The target was an Hpt domain-containing protein from Thiomicrorhabdus: MHVDIDNLDMLKDIIGEELTDVLNIYMETTPDIILKLQEAVATQSVSTVESQAHTLKGSAANIGANQLSMISAELEQKAKHSDMDSLPGLLSKIETESKAVELALADYIKTF

The starting binder was a nanobody (VHH): EVQLVESGGGLVQTGGSLRLSCTASGSIFLFLEMGWYRQVPGTQYELVAGIRVGGSTNYEDSVKGRFTISRDNAKNTLYLQMNSLKPEDTGMYYCAGTDLRTQEESWGQGTQVTVSS

Backbone model:
Amino acid sequence: MHVDIDNLDMLKDIIGEELTDVLNIYMETTPDIILKLQEAVATQSVSTVESQAHTLKGSAANIGANQLSMISAELEQKAKHSDMDSLPGLLSKIETESKAVELALADYIKTF
Amino acid sequence: EVQLVESGGGLVQTGGSLRLSCTASGSIFLFLEMGWYRQVPGTQYELVAGIRVGGSTNYEDSVKGRFTISRDNAKNTLYLQMNSLKPEDTGMYYCAGTDLRTQEESWGQGTQVTVSS
């Protein structure tokens, strides 16, 4: 599963309709993180890859996108250790998974 | 655990402007309802301005039209633009956040704003 629906249902019970605002902000800000990752990988800026991957790891975990969070954690670790050869492949996995996460979140929002 | 760090305070003359910033560490900014508080020594803390996750704002009456709260979710940063400052705006300004999931409050260390006549 791209997003933990039980986790989202629990958050909805706690914070109500404000969860829609949280999810919309996630979807509005995540493309910028991915664009920064794309540029940083292309220019081999490992410090920027590390910091942006760290941010995505946290934000994805917060909304129950556990697979995206795990891939982001791996990208963060490879950037931290300057394993430049691994970065493009992990970025490609993030791009694919992030699109799947956004589709799942858009579908979840329709249930409000 | 979130840490909030304020900056941008200082000394300014009446009628001047300052912009306060508050950067949140950690990845929970998405869930923070945030605000700016101030304290004049010997008084209670008062809410100056608040902003919800969805962007709706509220202001103390004495600052309406002069102060603007905003948040930059991509930078995990809260701002307070303070215009037309008056000596009565002098005080210590604190950034504070409440996690919507837990209702846990976090406060910064504060930044001094001094408005001279």

Residues are numbered sequentially along each chain, not by an antibody scheme. The site lay on the target's helices, where nonpolar Leu11, Ile15, Val22 and Ile25 sat among acidic Glu18 and Asp21 and polar Ser59 and Asn62. The binder's CDR1 met the nonpolar residues through Leu30 and Phe31, CDR2 offered Arg52 to target Glu18, and CDR3 rested Leu100 and Arg101 on target Ile15 and Leu11, respectively. All structures and binding outcomes described here were computed, and none was measured.

The first mutant carried p.Gln103Leu, at a CDR3 position with no steady hold on the target. Predicted binding was impaired, and the starting binder remained the working design. The mutant had no reliable pose from which to read a cause.

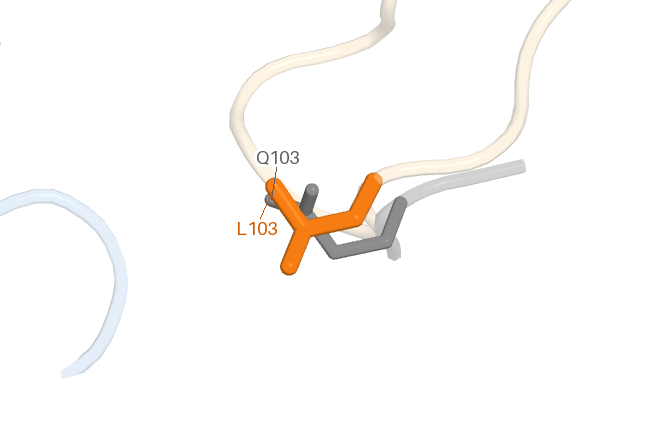
The site of p.Gln103Leu, with the old side chain gray and the new one orange; target residues, blue in these close-ups, are too distant to appear. Here and below, any dashes link polar atoms that lie close in one sampled model; the discussion ignores those that don't recur across predictions.

The next mutant combined p.Phe29Tyr in CDR1, p.Gly54Ser in CDR2 and p.Gln103Leu. Of the old residues, only Gly54 touched the target, grazing Asp21. This mutant was predicted to bind tighter and became the working design. In a shifted pose, Tyr29 lay against target Val22, Ile25 and Tyr26, Ser54 hydrogen-bonded to Glu18, and Leu103 brushed Ile14. Binder Leu32 reached target Ile15, while binder Ser27 let go of Gly58 and Asn62. The aromatic packing and new hydrogen bond may both have helped, but neither was tested alone.

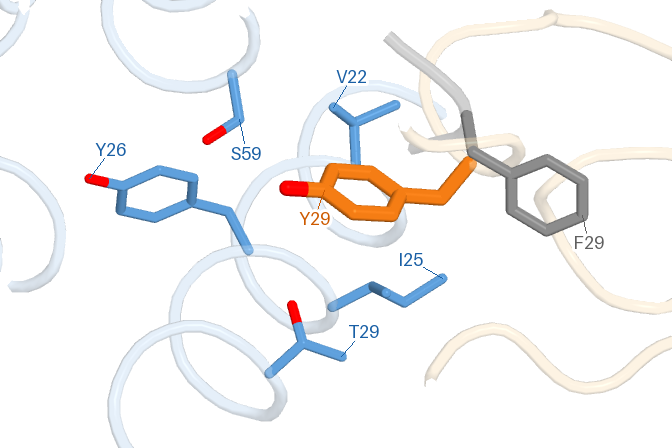
The change p.Phe29Tyr near target Val22, Ile25 and Tyr26, with the old binder laid onto the new pose.

In CDR1, p.Leu32Asn replaced a leucine that rested on target Ile15 and Glu18. The computed result was a large setback. No dependable pose emerged, perhaps because a polar amide was a poor partner for Ile15.

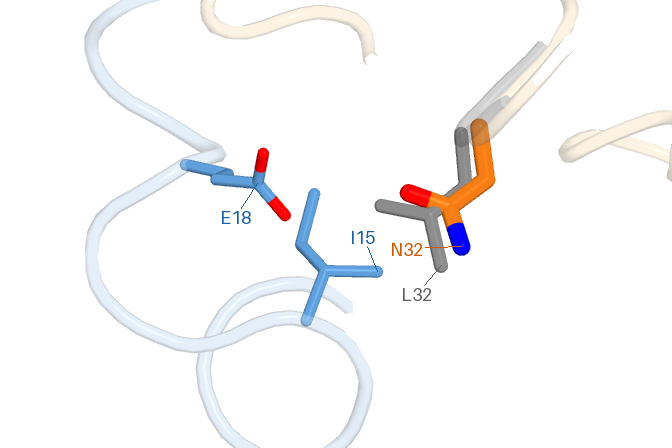
The change p.Leu32Asn beside target Ile15 and Glu18, with the mutant laid onto the earlier pose.

The change p.Arg101Asp reversed a charge in CDR3, where arginine had touched target Leu11 and hydrogen-bonded to Asn7 and the backbone of Asn62. Predicted binding was preserved, and the working design kept its arginine. Aspartate only skimmed Asn62, suggesting that the lost contacts had been worth little overall.

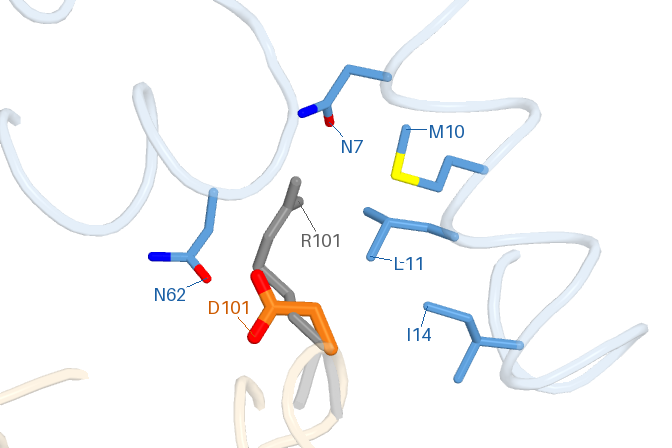
The change p.Arg101Asp among target Asn7, Leu11 and Asn62.

With p.Tyr29Asn, the binder gave up the ring lying on target Val22, Ile25 and Tyr26. The mutant was expected to bind far more weakly than the working design. Its pose was uncertain, but a short polar side chain probably could not cover that broad patch.

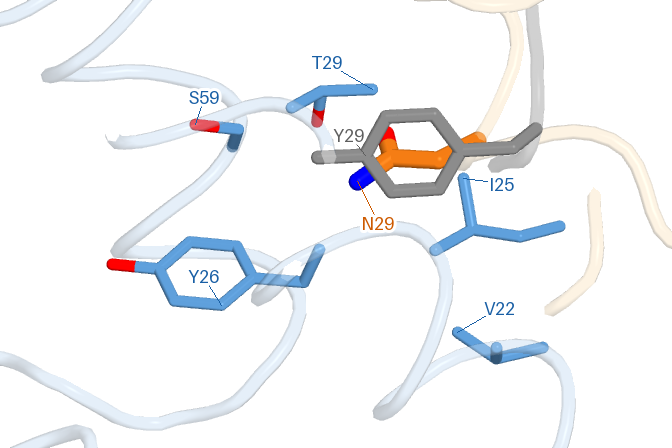
The change p.Tyr29Asn facing target Val22, Ile25 and Tyr26.

The change p.Leu32Ile substituted an isomer for the leucine on target Ile15 and Glu18. The models showed an improvement, and it was carried forward. Ile32 packed against Ile15 alone, and binder Arg101 settled against target Asn62. Branching nearer the backbone may have steadied the loop, though the contacts gave no clear explanation.

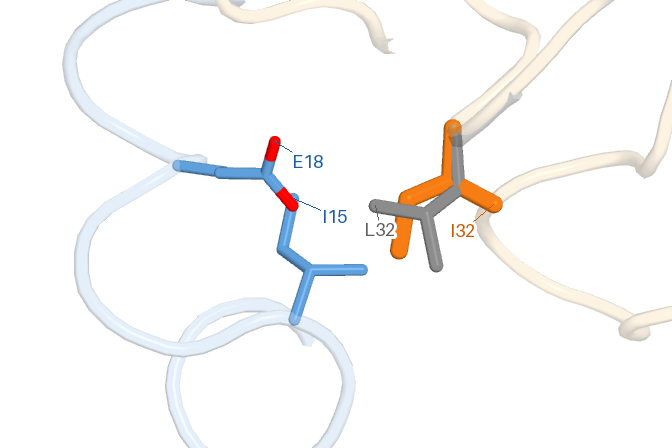
The change p.Leu32Ile next to target Ile15 and Glu18.

Next, p.Tyr29Leu put an aliphatic side chain in place of the ring on target Val22, Ile25 and Tyr26. Modelled binding was impaired, so tyrosine stayed. Leu29 kept Ile25 and Tyr26 and made a backbone hydrogen bond to Asn62, but missed Val22, while binder Leu30 left target Ser59. Nonpolar character apparently replaced only part of what the larger ring supplied.

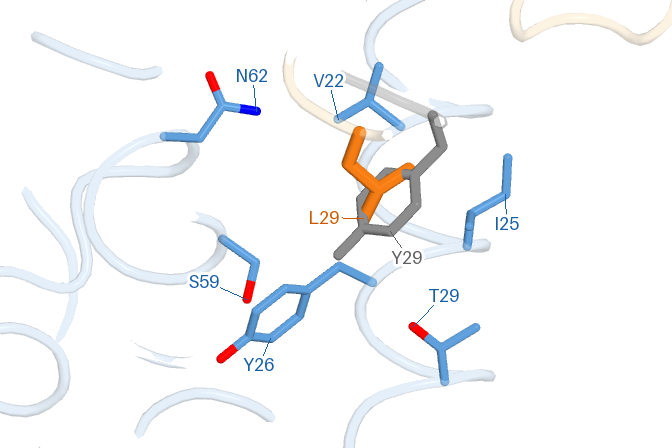
The change p.Tyr29Leu with target Val22, Ile25, Tyr26 and Asn62.

One mutant joined p.Ile32Pro, p.Arg52Ala and p.Arg101Tyr. The old residues had supplied, respectively, packing on target Ile15, a salt bridge to Glu18, and contacts with Asn7, Leu11 and Asn62. Its predicted affinity was far below that of the working design, and it could not be placed with confidence. Proline may have distorted CDR1, and alanine could not form a salt bridge, but the effects were inseparable.

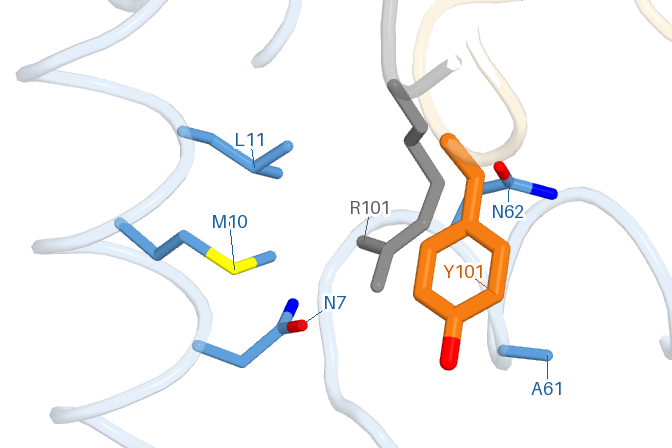
The change p.Arg101Tyr near target Asn7, Leu11 and Asn62.

In CDR3, p.Leu100Met altered a residue then touching target Leu11 and Val22. This was a predicted improvement and became the working design. Met100 retained both partners and added Ile15 and Asn62; binder Ile32 also met target Glu18, and binder Leu103 packed against Ile14. A long, flexible, unbranched chain seemed able to follow this nonpolar hollow more closely.

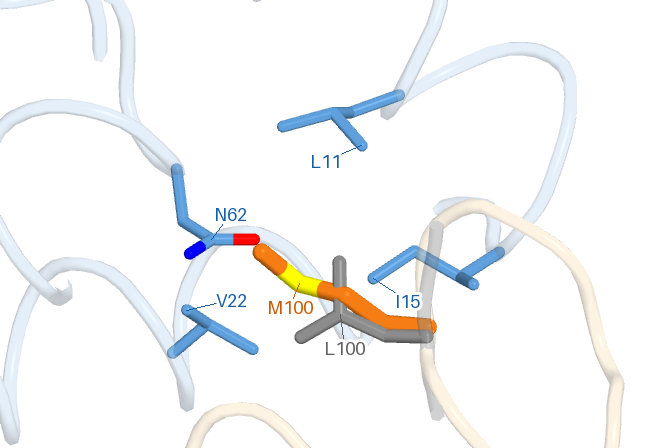
The change p.Leu100Met amid target Leu11, Ile15, Val22 and Asn62.

The change p.Met100Trp placed a double ring where methionine met target Leu11, Ile15, Val22 and Asn62. Computed binding was severely impaired. Tryptophan kept all those partners and even reached Leu19, so the likely fault lay in fitting a bulky, rigid group into the space.

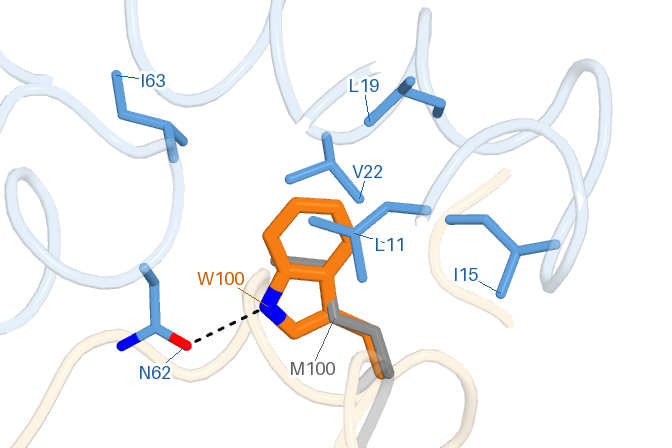
The change p.Met100Trp surrounded by target Leu11, Ile15, Leu19, Val22 and Asn62.

A smaller ring, from p.Met100Phe, replaced the same methionine and its contacts. The mutant was predicted to bind much more weakly than the working design. Phe100 touched the same target residues, while binder Arg101 traded its hydrogen bonds to target Asn7 and the Asn62 backbone for another to Asn62. As with tryptophan, shape probably mattered more than which neighbours were reached.

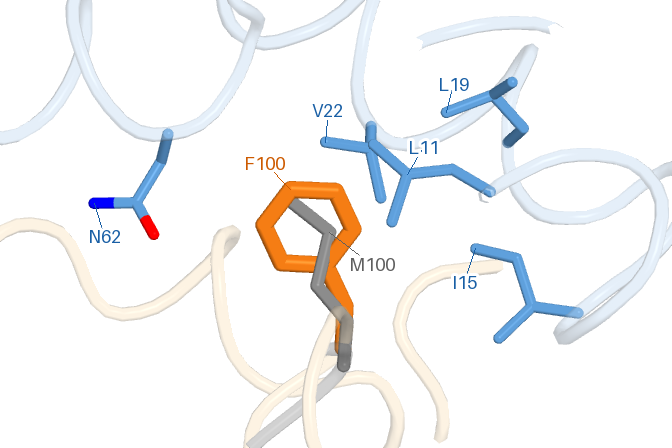
The change p.Met100Phe with target Leu11, Ile15, Val22 and Asn62.

The change p.Ile32Thr kept the branching of the residue on target Ile15 and Glu18 but introduced a hydroxyl. The prediction was a setback. Thr32 touched only Ile15. Together with the asparagine result, this suggested a need for a fully nonpolar side chain.

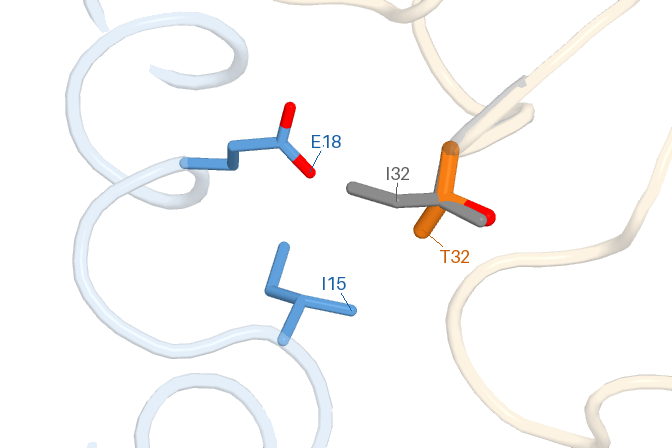
The change p.Ile32Thr beside target Ile15 and Glu18.

Leucines entered together through p.Ser27Leu, p.Tyr29Leu and p.Met100Leu. Ser27 had barely reached target Thr55 and Ser59, whereas Tyr29 covered the patch around Ile25 and Met100 filled the hollow by Leu11. Expected binding was greatly impaired. Leu27 lay on target Gly58 and Ser59, but Leu29 held only Ile25 and Leu100 only Leu11. The lost packing plausibly outweighed the gain, consistent with the earlier comparisons at positions 29 and 100.

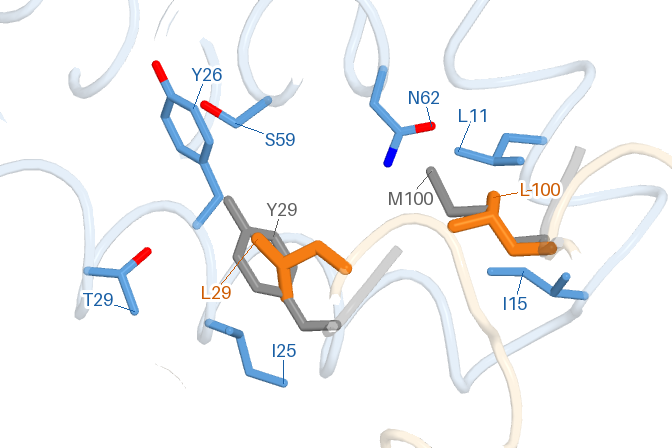
The changes p.Met100Leu and p.Tyr29Leu near target Leu11, Ile15, Ile25 and Tyr26.

In CDR2, p.Val53His replaced a valine nestled against target Glu18, Asp21 and Val22. The mutant bound far more weakly than the working design in the prediction. It had no trustworthy pose; the larger, polar ring may not have fitted against the helix.

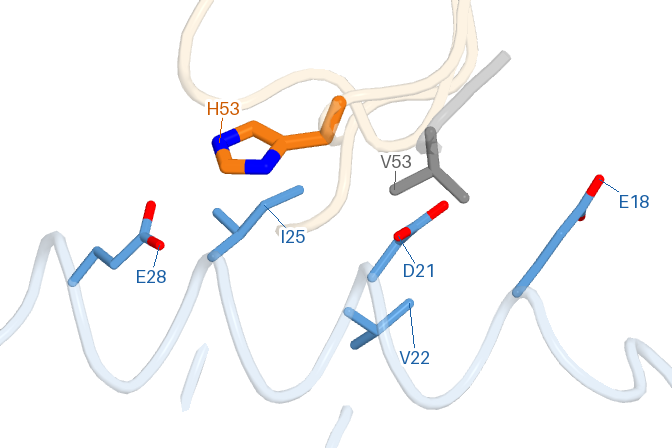
The change p.Val53His facing target Glu18, Asp21 and Val22.

Another mutant combined p.Tyr29Asn, p.Ser54Ala and p.Met100Asn, replacing the ring by target Ile25, the hydroxyl bonded to Glu18 and the chain in the Leu11 hollow. The computed outcome was a major setback. Asn29 retained only Ile25, Ala54 touched Asp21, and Asn100 met Ile15 and hydrogen-bonded to Asn62. Reduced nonpolar coverage was a likely cause, although the individual costs could not be assigned.

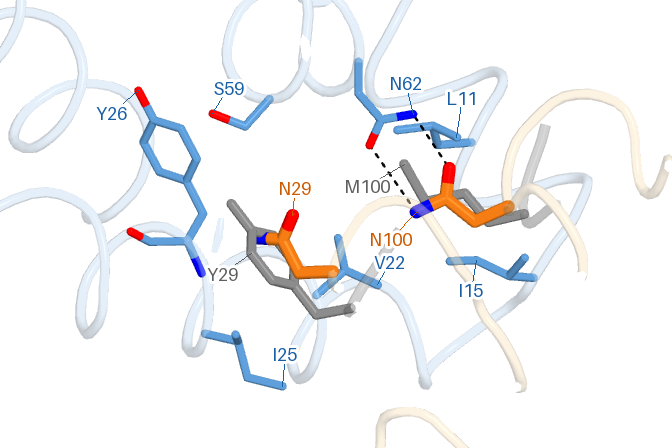
The changes p.Met100Asn and p.Tyr29Asn among target Leu11, Ile15, Val22, Ile25 and Asn62.

The change p.Ser54Asp introduced a carboxylate where serine had hydrogen-bonded to target Glu18. Predicted binding was sharply impaired. Asp54 sat close to Glu18 without that bond, and the two negative charges presumably repelled each other.

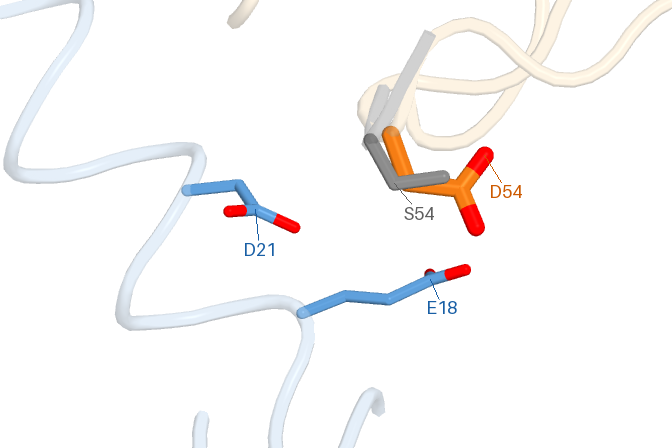
The change p.Ser54Asp near target Glu18 and Asp21.

With p.Arg52Asn, a short neutral residue replaced the salt-bridge partner of target Glu18. The mutant was modelled as far weaker than the working design. Asn52 scarcely reached Glu18, which also lost its packing with binder Ile32 and its hydrogen bond with binder Ser54. Arginine thus appeared both to complement the charge and to organize the neighbouring contacts.

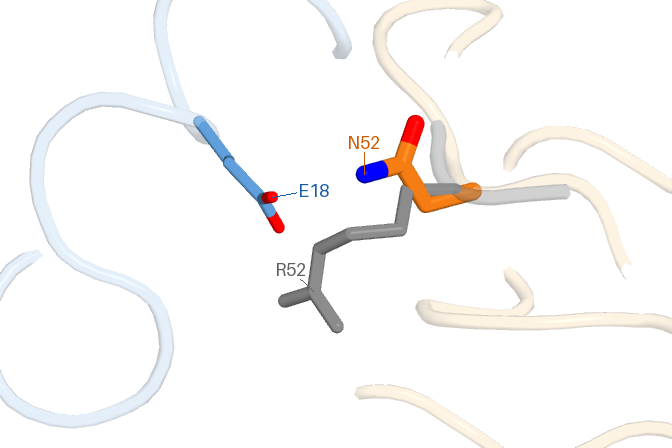
The change p.Arg52Asn opposite target Glu18.

The change p.Ser27Asn enlarged a CDR1 residue that only grazed target Thr55 and Ser59. It was a predicted setback. Asn27 hydrogen-bonded to the Thr55 backbone, but binder Leu30 lost target Ser59 and binder Met100 lost Asn62. The peripheral bond seemed to come at the expense of packing.

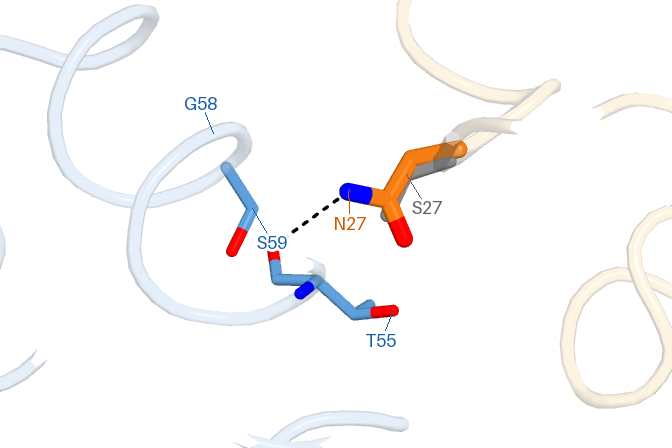
The change p.Ser27Asn beside target Thr55, Gly58 and Ser59.

The best design carried p.Phe29Tyr, p.Leu32Ile, p.Gly54Ser, p.Leu100Met and p.Gln103Leu. It had a confidently modelled interface and was predicted to bind far better than the starting nanobody. Its sequence was: EVQLVESGGGLVQTGGSLRLSCTASGSIYLFIEMGWYRQVPGTQYELVAGIRVSGSTNYEDSVKGRFTISRDNAKNTLYLQMNSLKPEDTGMYYCAGTDMRTLEESWGQGTQVTVSS

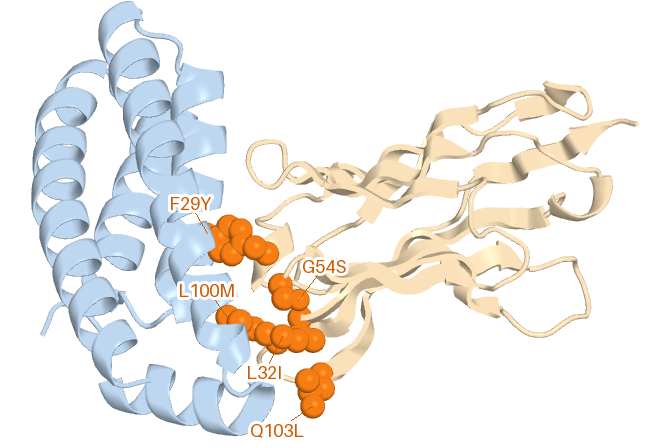
The final complex, with the target pale blue, the binder pale orange and the changed side chains as orange spheres.

On this target, the predictions favored closely fitted nonpolar packing beside a well-partnered Glu18. The preferred binder residues were tyrosine at 29 over target Val22, Ile25 and Tyr26, isoleucine at 32 against Ile15, and flexible methionine at 100 among Leu11, Ile15, Val22 and Asn62. Target Glu18 was best served by positively charged Arg52, compact Val53 and hydrogen-bonding Ser54 on the binder. Binder position 101 tolerated charge reversal, and Leu103 showed no benefit alone. The predictions argued against smaller side chains at 29, polar ones at 32, rings at 53 or 100, an acid at 54, loss of Arg52, and peripheral hydrogen bonds gained at the cost of packing.